Interviewer: The target is the DUF1016 N-terminal domain-containing protein from Plebeiobacterium sediminum.

Target sequence: MKRTQIKAVLSANKEVILLYWEIGKELYEKQENEGWGNSVVDSLEKDLIAEFPDLKGFSRRNLFYMKGFYSFYQSDFEKVQQLVAQIPWGHNILIYSKSNSIDEALFYLSETIENNWSRSILDM

Starting nanobody, numbered sequentially: QVQLQESGGGLVQAGGSLRLSCAVSGITVSKNILYWYRQAPGKQRELVAIILRKGITLYADSAKGRFTISRDNTKNTVYLQMDNLKPEDTAVYYCNAIRGNRDYWGQGTQVTVSS

Modelled complex:
């Protein structure tokens, strides 16, 4: 991905969420298909930092969140894509982390959007 | 048992309007998330509009400003009002819901927009 395209993506929440989905997909697929353990995240972190040294959001911890994001939704992403794009990344992390099913995630996504829930309320 | 049945499709000239209906049974439209999708020949199915449990609506970029999703809770029916129709809106339109981790679809209604 070109540097200019990534900077434009990171300036809008919707595009940030979609970028993180794609990164999570890459991490998940490399781990599952190629047998890379946690070193997949370390390798990608190094590559992203080398390619985009001025950009934030590509920490090891955040890359694991992106992988978890993809791992949770996978083929169901079509159903949640427009909803996850409406809320900040931190809310998205909390929702997929606390949900045990797509139904639960949809409930939390819908309630967060409709009631403008803070992370503290969502965590409760 | 959840059932969704679309109606209201047809042939319309570009610039025209059409209202689609989705009659819903087995779930309550005001307690569930309802979706409209469409699929043109040879293309992947794409999202058009969403109505959330409390009535907030979300739209795909192709639909914004032209299409309106709404519902009638007393008739348990969801609508898609489509205005300023374009030939590229030609597709089979589907109503959709998720309940109990199951995906429920109607049979679809054809919308054809002539130039």
């Amino acid at each position: 991905m070109k540097r200019t395209q990534i900077k434009a993506v990171l300036s809008a929440n919707k595009e940030v969420i979609l970028l993180y989905w794609e990164i999570g997909k890459e991490l998940y697929e490399k781990q599952e298909n190629e047998g890379w353990g946690n070193s997949v995240v370390d390798s990608l972190e190094k590559d992203l930092i080398a390619e985009f040294p001025d950009l934030k959001g590509f920490s090891r911890r955040n890359l694991f969140y992106m992988k978890g994001f993809y791992s949770f939704y996978q083929s169901d992403f079509e159903k949640v894509q427009q909803l996850v794009a409406q809320i900040p990344w931190g809310h998205n992390i909390l929702i997929y982390s606390k949900s045990n099913s797509i139904d639960e995630a949809l409930f939390y996504l819908s309630e967060t959007i409709e009631n403008n829930w803070s992370r503290s309320i969502l965590d409760m | 048992q959840v059932q969704l049945q679309e109606s209201g499709g047809g042939l319309v000239q570009a610039g025209g309007s059409l209202r689609l209906s989705c009659a819903v049974s087995g779930i309550t439209v005001s307690k569930n998330i309802l979706y409209w999708y469409r699929q043109a020949p040879g293309k992947q199915r794409e999202l058009v509009a969403i109505i959330l449990r409390k009535g907030i609506t979300l739209y795909a970029d192709s639909a914004k400003g032209r299409f309106t999703i709404s519902r009638d809770n007393t008739k348990n029916t969801v609508y898609l009002q489509m205005d300023n129709l374009k030939p590229e809106d030609t597709a089979v339109y589907y109503c959709n819901a998720i309940r109990g981790n199951r995906d429920y679809w109607g049979q679809g209604t054809q919308v054809t927009v002539s130039s």

Designer: All structures and binding changes here come from computer predictions, not measurements.

Interviewer: What happens with I33E and Y59I in the nanobody?

Designer: They are expected to reduce affinity sharply, so the starting sequence remains the parent. Its Ile33, in CDR1, rests against target Leu106, while Tyr59 only grazes target Gln82. The variant has no reliable pose. A charge beside leucine may be costly, but the two effects can't be separated.

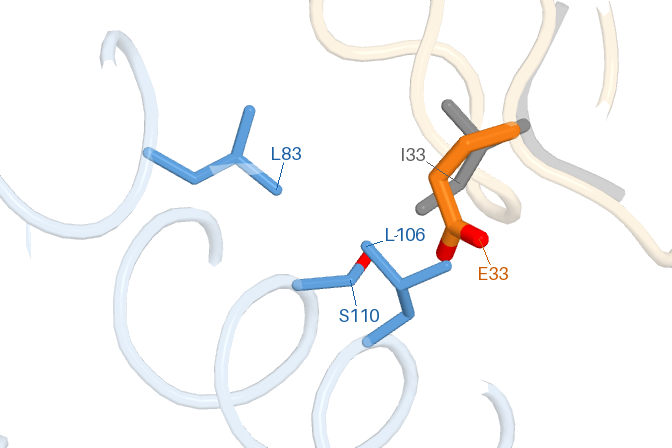
I33E near target Leu83, Leu106 and Ser110, with the old side chain gray, the new one orange and target residues blue. These views use one predicted model apiece and draw its polar contacts as dashes; the text follows the consensus of the predictions, so the two can differ.

Interviewer: What about Y35S with I50L?

Designer: This pair is expected to reduce affinity and is dropped. The parent's Tyr35 lies against target Lys79 and hydrogen-bonds to its backbone, while Ile50 meets target Gln82. No dependable pose emerges, though serine is probably too short to replace the ring.

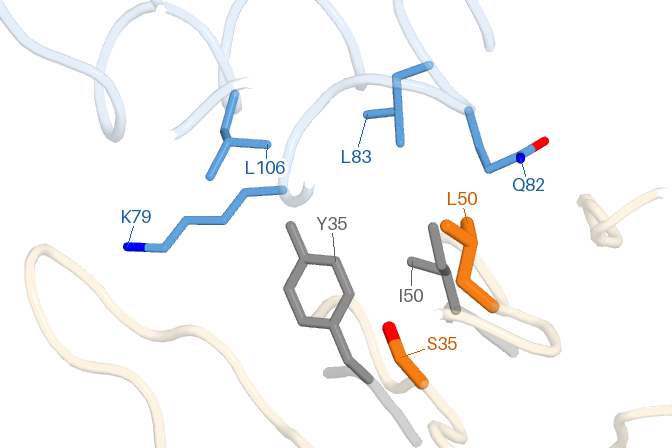
Y35S and I50L with target Lys79, Gln82, Leu83 and Leu106.

Interviewer: And I98Y, in CDR3?

Designer: It is expected to enhance affinity greatly, and this design becomes the parent sequence. Isoleucine touches target Lys79 and Leu106. Tyrosine keeps both and reaches target Ile102 and Asp103, so its broad ring seems to cover this patch better. The binder's Tyr37 also gains a hydrogen bond to target Lys79.

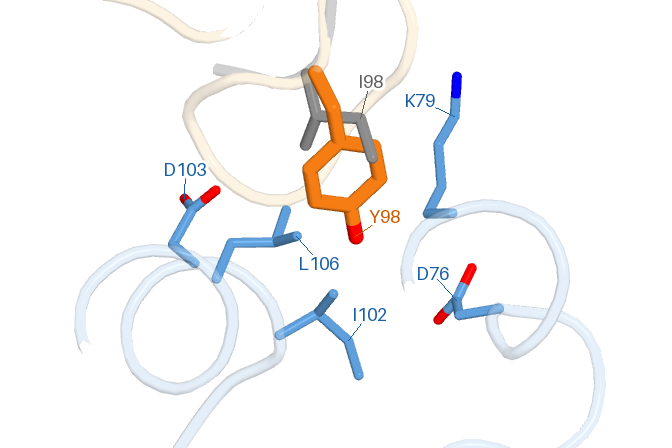
I98Y with target Asp76, Lys79, Ile102, Asp103 and Leu106.

Interviewer: How do Y35W and I56T fare?

Designer: Together they are expected to enhance affinity, and both enter the parent sequence. Trp35 keeps the tyrosine's contacts with target Lys79 and extends to target Leu106. In CDR2, Thr56 gives up target Ile113 but adds a hydrogen bond to target Glu114, a natural partner for a hydroxyl. Either could account for the gain, which comes despite Tyr37 losing its new bond.

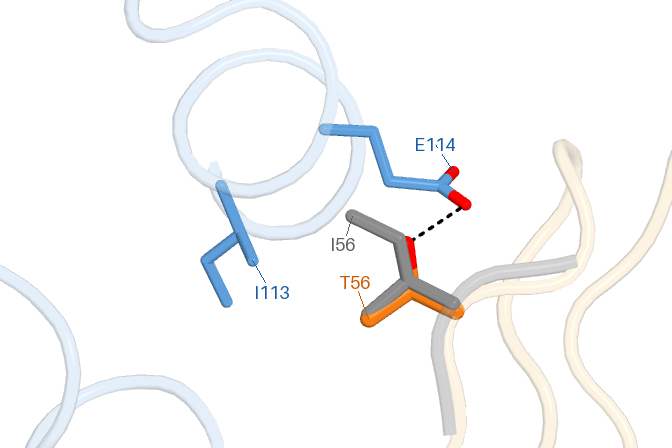
I56T beside target Ile113 and Glu114.

Interviewer: What do R53P and N96T do?

Designer: The pair is expected to enhance affinity and carries forward. The binder's Arg53 touches target Phe107 and bonds through its backbone to target Glu114, whereas proline only skims Ser110 and Glu114. Thr96 keeps asparagine's hydrogen bond to target Lys79 and also nestles against it, as Tyr37 now does. Closer packing there, or a stiffer CDR2, might explain the result.

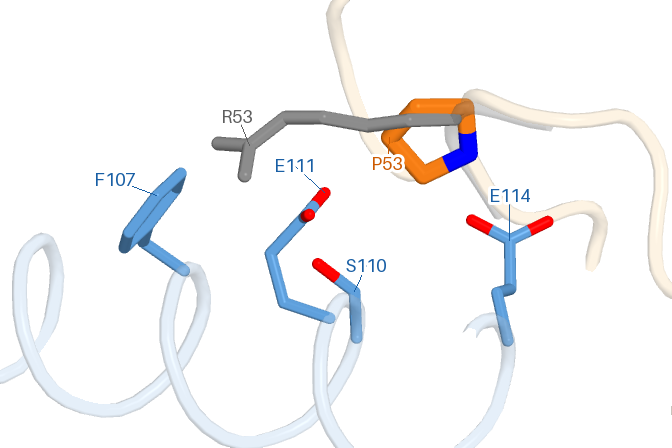
R53P near target Phe107, Ser110, Glu111 and Glu114.

Interviewer: Suppose we combine L52S and Y98D.

Designer: That is expected to reduce affinity severely, so the parent sequence stays. Its Leu52 sits against target Ser110, Ile113 and Glu114, and its Tyr98 now hydrogen-bonds to target Asp76. The variant can't be placed reliably. Both replacements remove nonpolar surface, and Asp98 could be repelled by target Asp76 and Asp103.

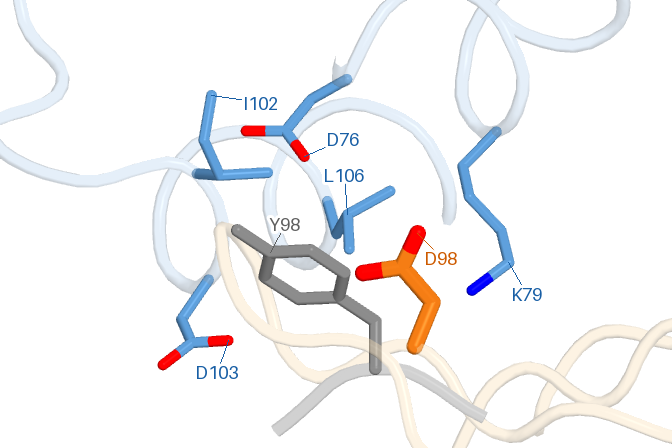
Y98D laid onto the parent's pose, with target Asp76, Lys79, Ile102, Asp103 and Leu106.

Interviewer: And A97E with Y98K?

Designer: These are expected to reduce affinity and aren't kept. Glu97 lacks alanine's backbone bond to target Lys79 and finds no stable partner. Lys98 forms a salt bridge with target Glu78 and touches Lys79, but leaves the tyrosine's patch. Trp35 also loses its contacts, and the new charge pair apparently can't compensate.

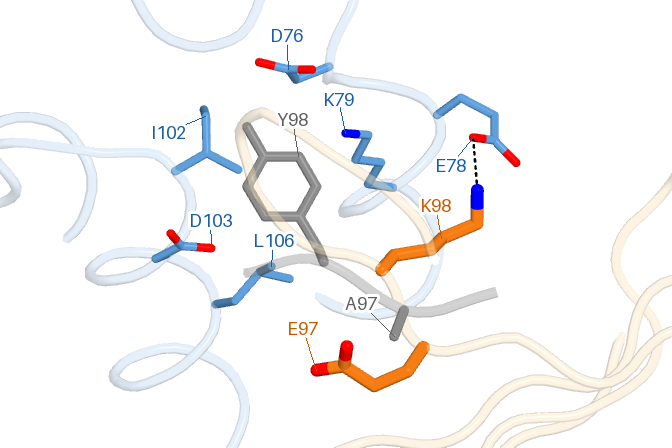
A97E and Y98K with target Asp76, Glu78, Lys79, Ile102, Asp103 and Leu106.

Interviewer: What comes of G55S and L58F?

Designer: They are expected to leave affinity about level, and the parent sequence stands. Ser55 keeps glycine's backbone bond to target Glu114. Phe58 adds target Leu83 and Ile113 to leucine's contact with Gln86, but the binder's Ile50 loses Leu83 and Leu52 loses Ser110. The packing seems mostly redistributed.

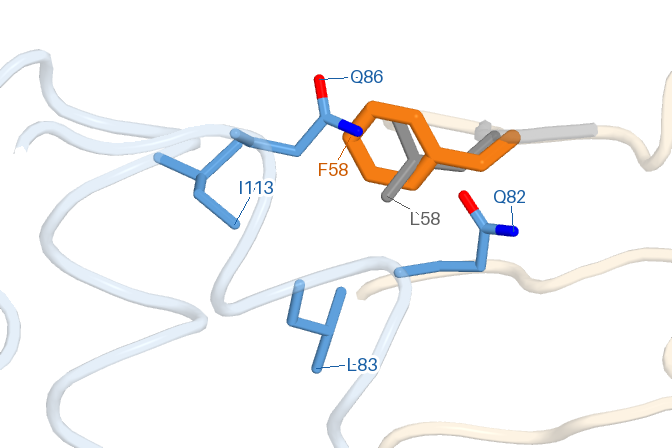
L58F with target Gln82, Leu83, Gln86 and Ile113.

Interviewer: How about L52V and L58M?

Designer: This design is expected to reduce affinity and is set aside. Met58 picks up target Leu83, but the shorter Val52 no longer reaches target Ile113, and Thr56 loses its hold on target Glu114. Leucine's length may help seat the whole loop.

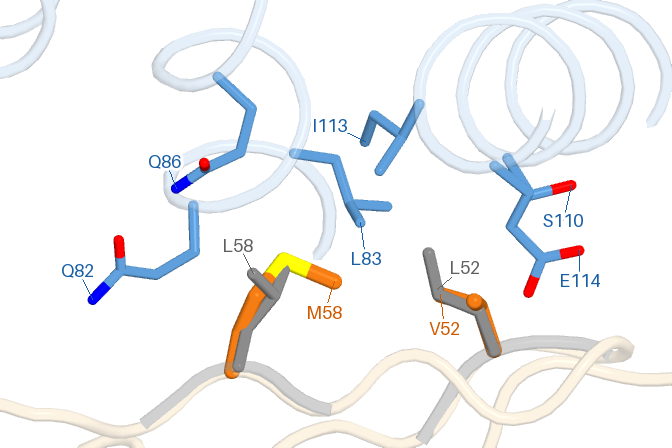
L52V and L58M with target Gln82, Leu83, Gln86, Ser110, Ile113 and Glu114.

Interviewer: What does Y98F do alone?

Designer: Little change in affinity is expected, and tyrosine stays. Phenylalanine loses the hydrogen bond to target Asp76 but still lies against that residue, Ile102, Asp103 and Leu106. This suggests the ring matters more than the hydroxyl.

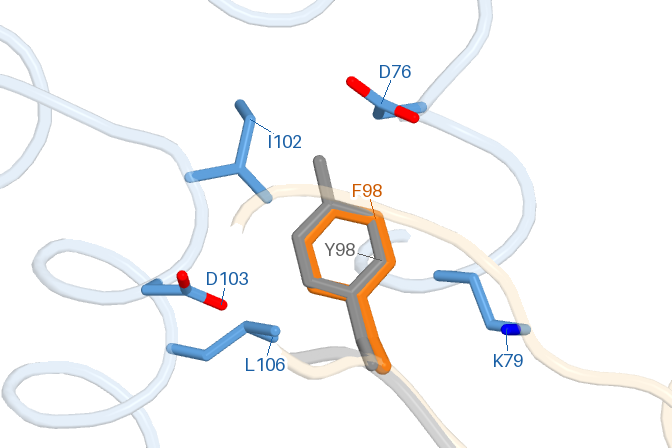
Y98F with target Asp76, Lys79, Ile102, Asp103 and Leu106.

Interviewer: And L52R paired with L58I?

Designer: They are expected to reduce affinity greatly, so neither is adopted. Arg52 retains target Ser110 and Ile113 and forms a salt bridge with Glu114, yet the binder's Lys54 and Gly55 lose their backbone bonds to that glutamate. Ile58 only brushes target Gln86 and its neighbors. Arginine may disturb the loop's fit, though the looser contact at 58 could contribute.

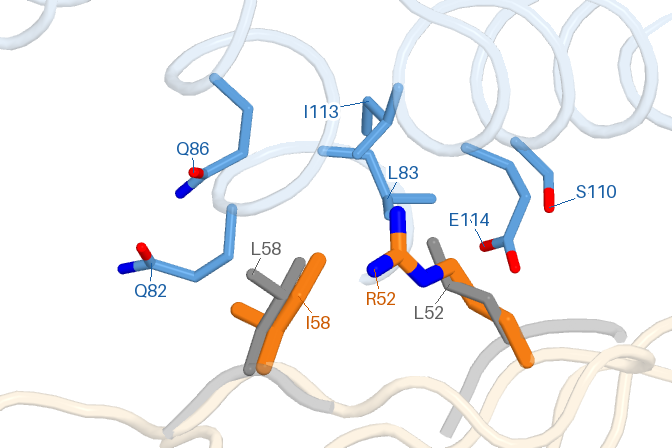
L52R and L58I with target Gln82, Leu83, Gln86, Ser110, Ile113 and Glu114.

Interviewer: What is the prediction for L52H and Y98V?

Designer: The pair is expected to reduce affinity steeply and is discarded. Without a trustworthy pose, I can only infer that valine is too small for the patch around target Ile102 and Leu106, and that polar histidine suits target Ile113 less than leucine does.

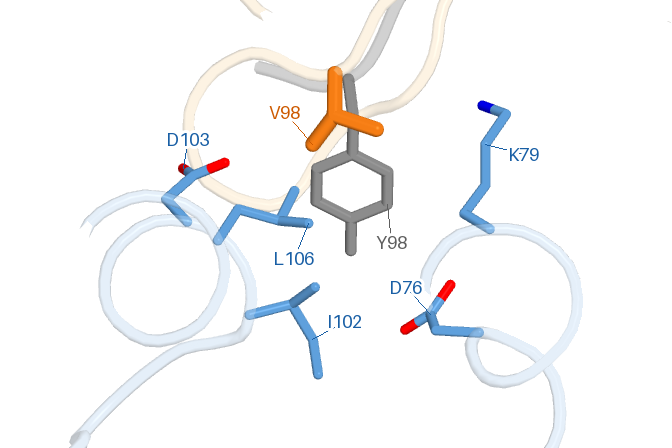
Y98V laid onto the parent's pose, with target Asp76, Lys79, Ile102, Asp103 and Leu106.

Interviewer: What if W35Y comes with R99F?

Designer: Affinity is expected to hold roughly steady, and we keep the parent sequence. Tyr35 preserves tryptophan's backbone bond and packing with target Lys79, but loses target Leu106. Phe99, like arginine, hardly meets target Asp103. Either aromatic at 35 seems workable.

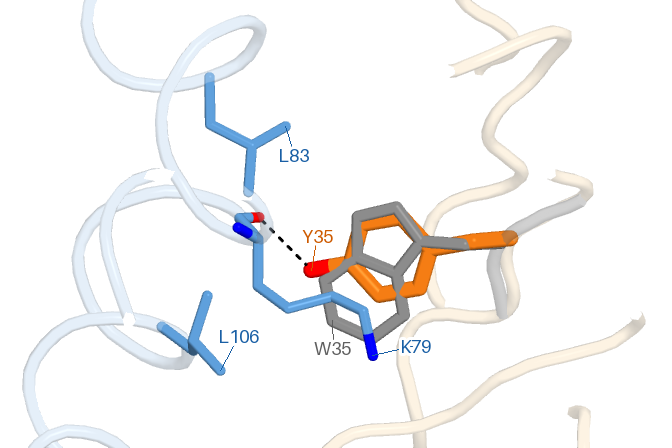
W35Y with target Lys79, Leu83 and Leu106.

Interviewer: And W35Q with K54N?

Designer: These are expected to reduce affinity drastically and go no further. The parent's Lys54 lies against target Glu114 and hydrogen-bonds to both it and Asn115. The variant yields no credible pose. Asparagine has less reach and no charge, while glutamine removes the ring against target Lys79, so either could be responsible.

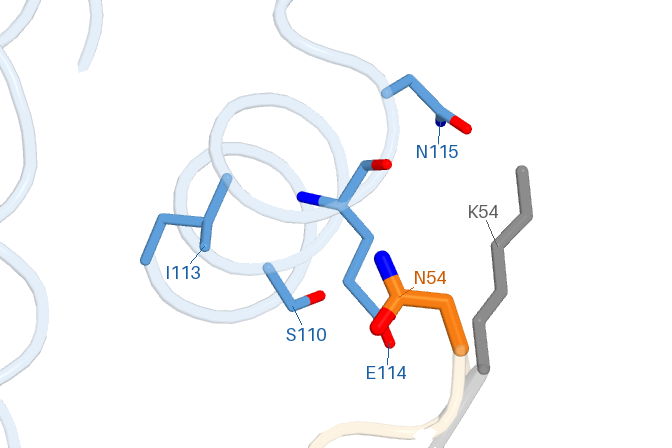
K54N laid onto the parent's pose, with target Ser110, Ile113, Glu114 and Asn115.

Interviewer: Where do I33V and L52N lead?

Designer: They are expected to reduce affinity, leaving the parent sequence in place. The binder shifts. Val33 keeps target Leu106 but trades Ser110 for Phe107 and a backbone bond to target Asp103. Asn52 leaves target Ile113 and Glu114, touching Phe107 and hydrogen-bonding to Ser110 and Glu111. Trp35 loses its bond to target Lys79. The new polar contacts appear not to make up for the original fit.

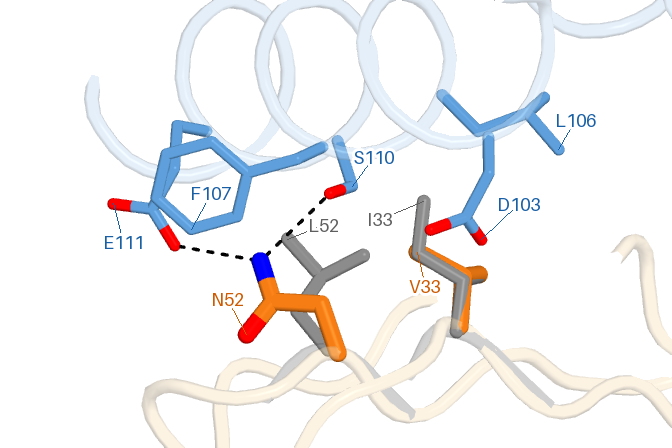
I33V and L52N, with the old binder laid onto the new pose, near target Asp103, Leu106, Phe107, Ser110 and Glu111.

Interviewer: What about N101D by itself?

Designer: It is expected to have little effect on affinity, so asparagine remains. Both residues bond through their backbone to target Asp103, which may explain why a like charge nearby is tolerated.

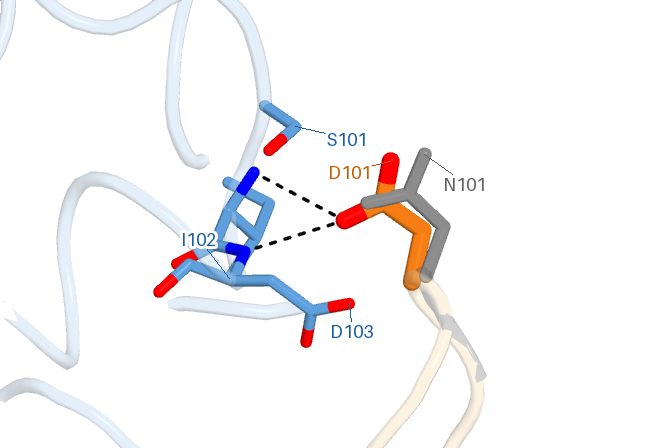
N101D beside target Ser101, Ile102 and Asp103.

Interviewer: How do I33M and Y98E compare with the parent?

Designer: Together they are expected to reduce affinity, and neither is retained. Met33 adds target Leu83 to isoleucine's contacts. Glu98 forms a salt bridge with target Lys79 and keeps Leu106, but loses Asp76 and Ile102 and puts its charge near target Asp103. Charge again seems a poor exchange for the ring.

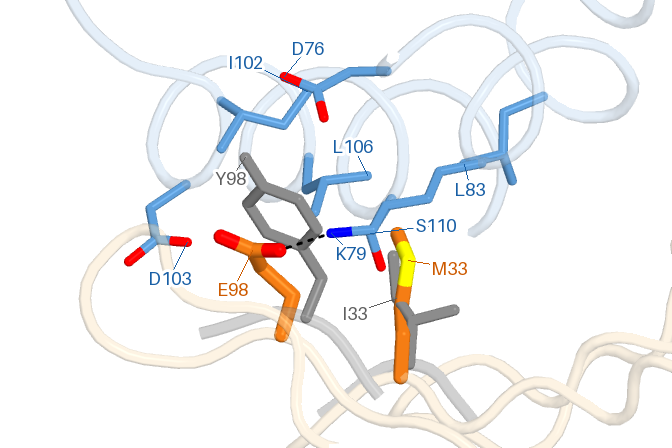
I33M and Y98E with target Asp76, Lys79, Leu83, Ile102, Asp103, Leu106 and Ser110.

Interviewer: And I33S with P53R?

Designer: The combination is expected to reduce affinity and isn't taken up. Arg53 regains target Phe107 and forms a salt bridge with Glu111, but Ser33 loses target Leu106 and scarcely reaches Ser110. Lost nonpolar packing or a more flexible loop could outweigh that bridge.

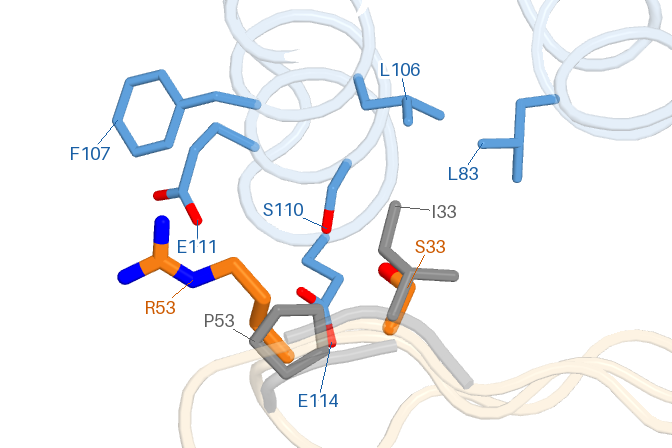
I33S and P53R with target Leu83, Leu106, Phe107, Ser110, Glu111 and Glu114.

Interviewer: Which design is best overall?

Designer: The one carrying Y35W, R53P, I56T, N96T and I98Y. It is expected to enhance affinity greatly over the start, and its interface is predicted with confidence.

Its sequence is: QVQLQESGGGLVQAGGSLRLSCAVSGITVSKNILWWYRQAPGKQRELVAIILPKGTTLYADSAKGRFTISRDNTKNTVYLQMDNLKPEDTAVYYCTAYRGNRDYWGQGTQVTVSS

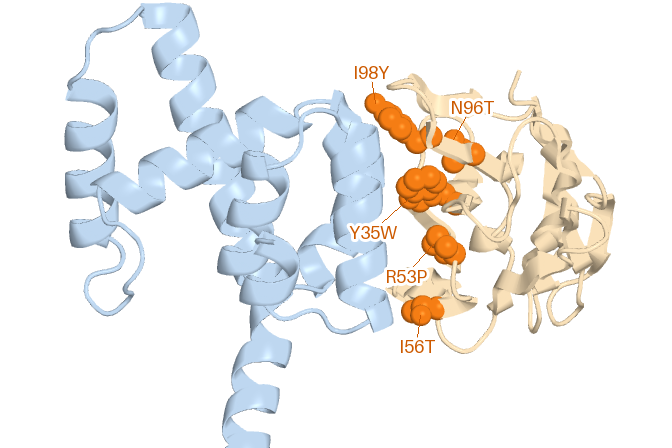
The whole final complex, with the target pale blue, the binder pale orange and the changed side chains as orange spheres.

Interviewer: What does this target want from a binder?

Designer: The predictions most clearly favor an aromatic ring at binder position 98, tyrosine or phenylalanine, covering target Asp76, Ile102, Asp103 and Leu106. They also favor tryptophan or tyrosine at 35 against target Lys79, which the binder's Tyr37, Thr96 and Asp103 help surround, while its Arg45 pairs with target Glu78.

Along the target helix from Leu106 to Glu114, the preferred residues are nonpolar Ile33 and Leu52. The binder's Lys54, Gly55 and Thr56 hold target Glu114 through backbone bonds, with threonine adding another hydrogen bond and Pro53 perhaps steadying the loop. Binder positions 55, 99 and 101 appear more tolerant.

The predictions argue against small or charged residues at 98, losing the ring at 35, and polar residues at 33 or 52, although that evidence comes from paired substitutions. Avoid giving up close packing or backbone bonds merely to gain a salt bridge.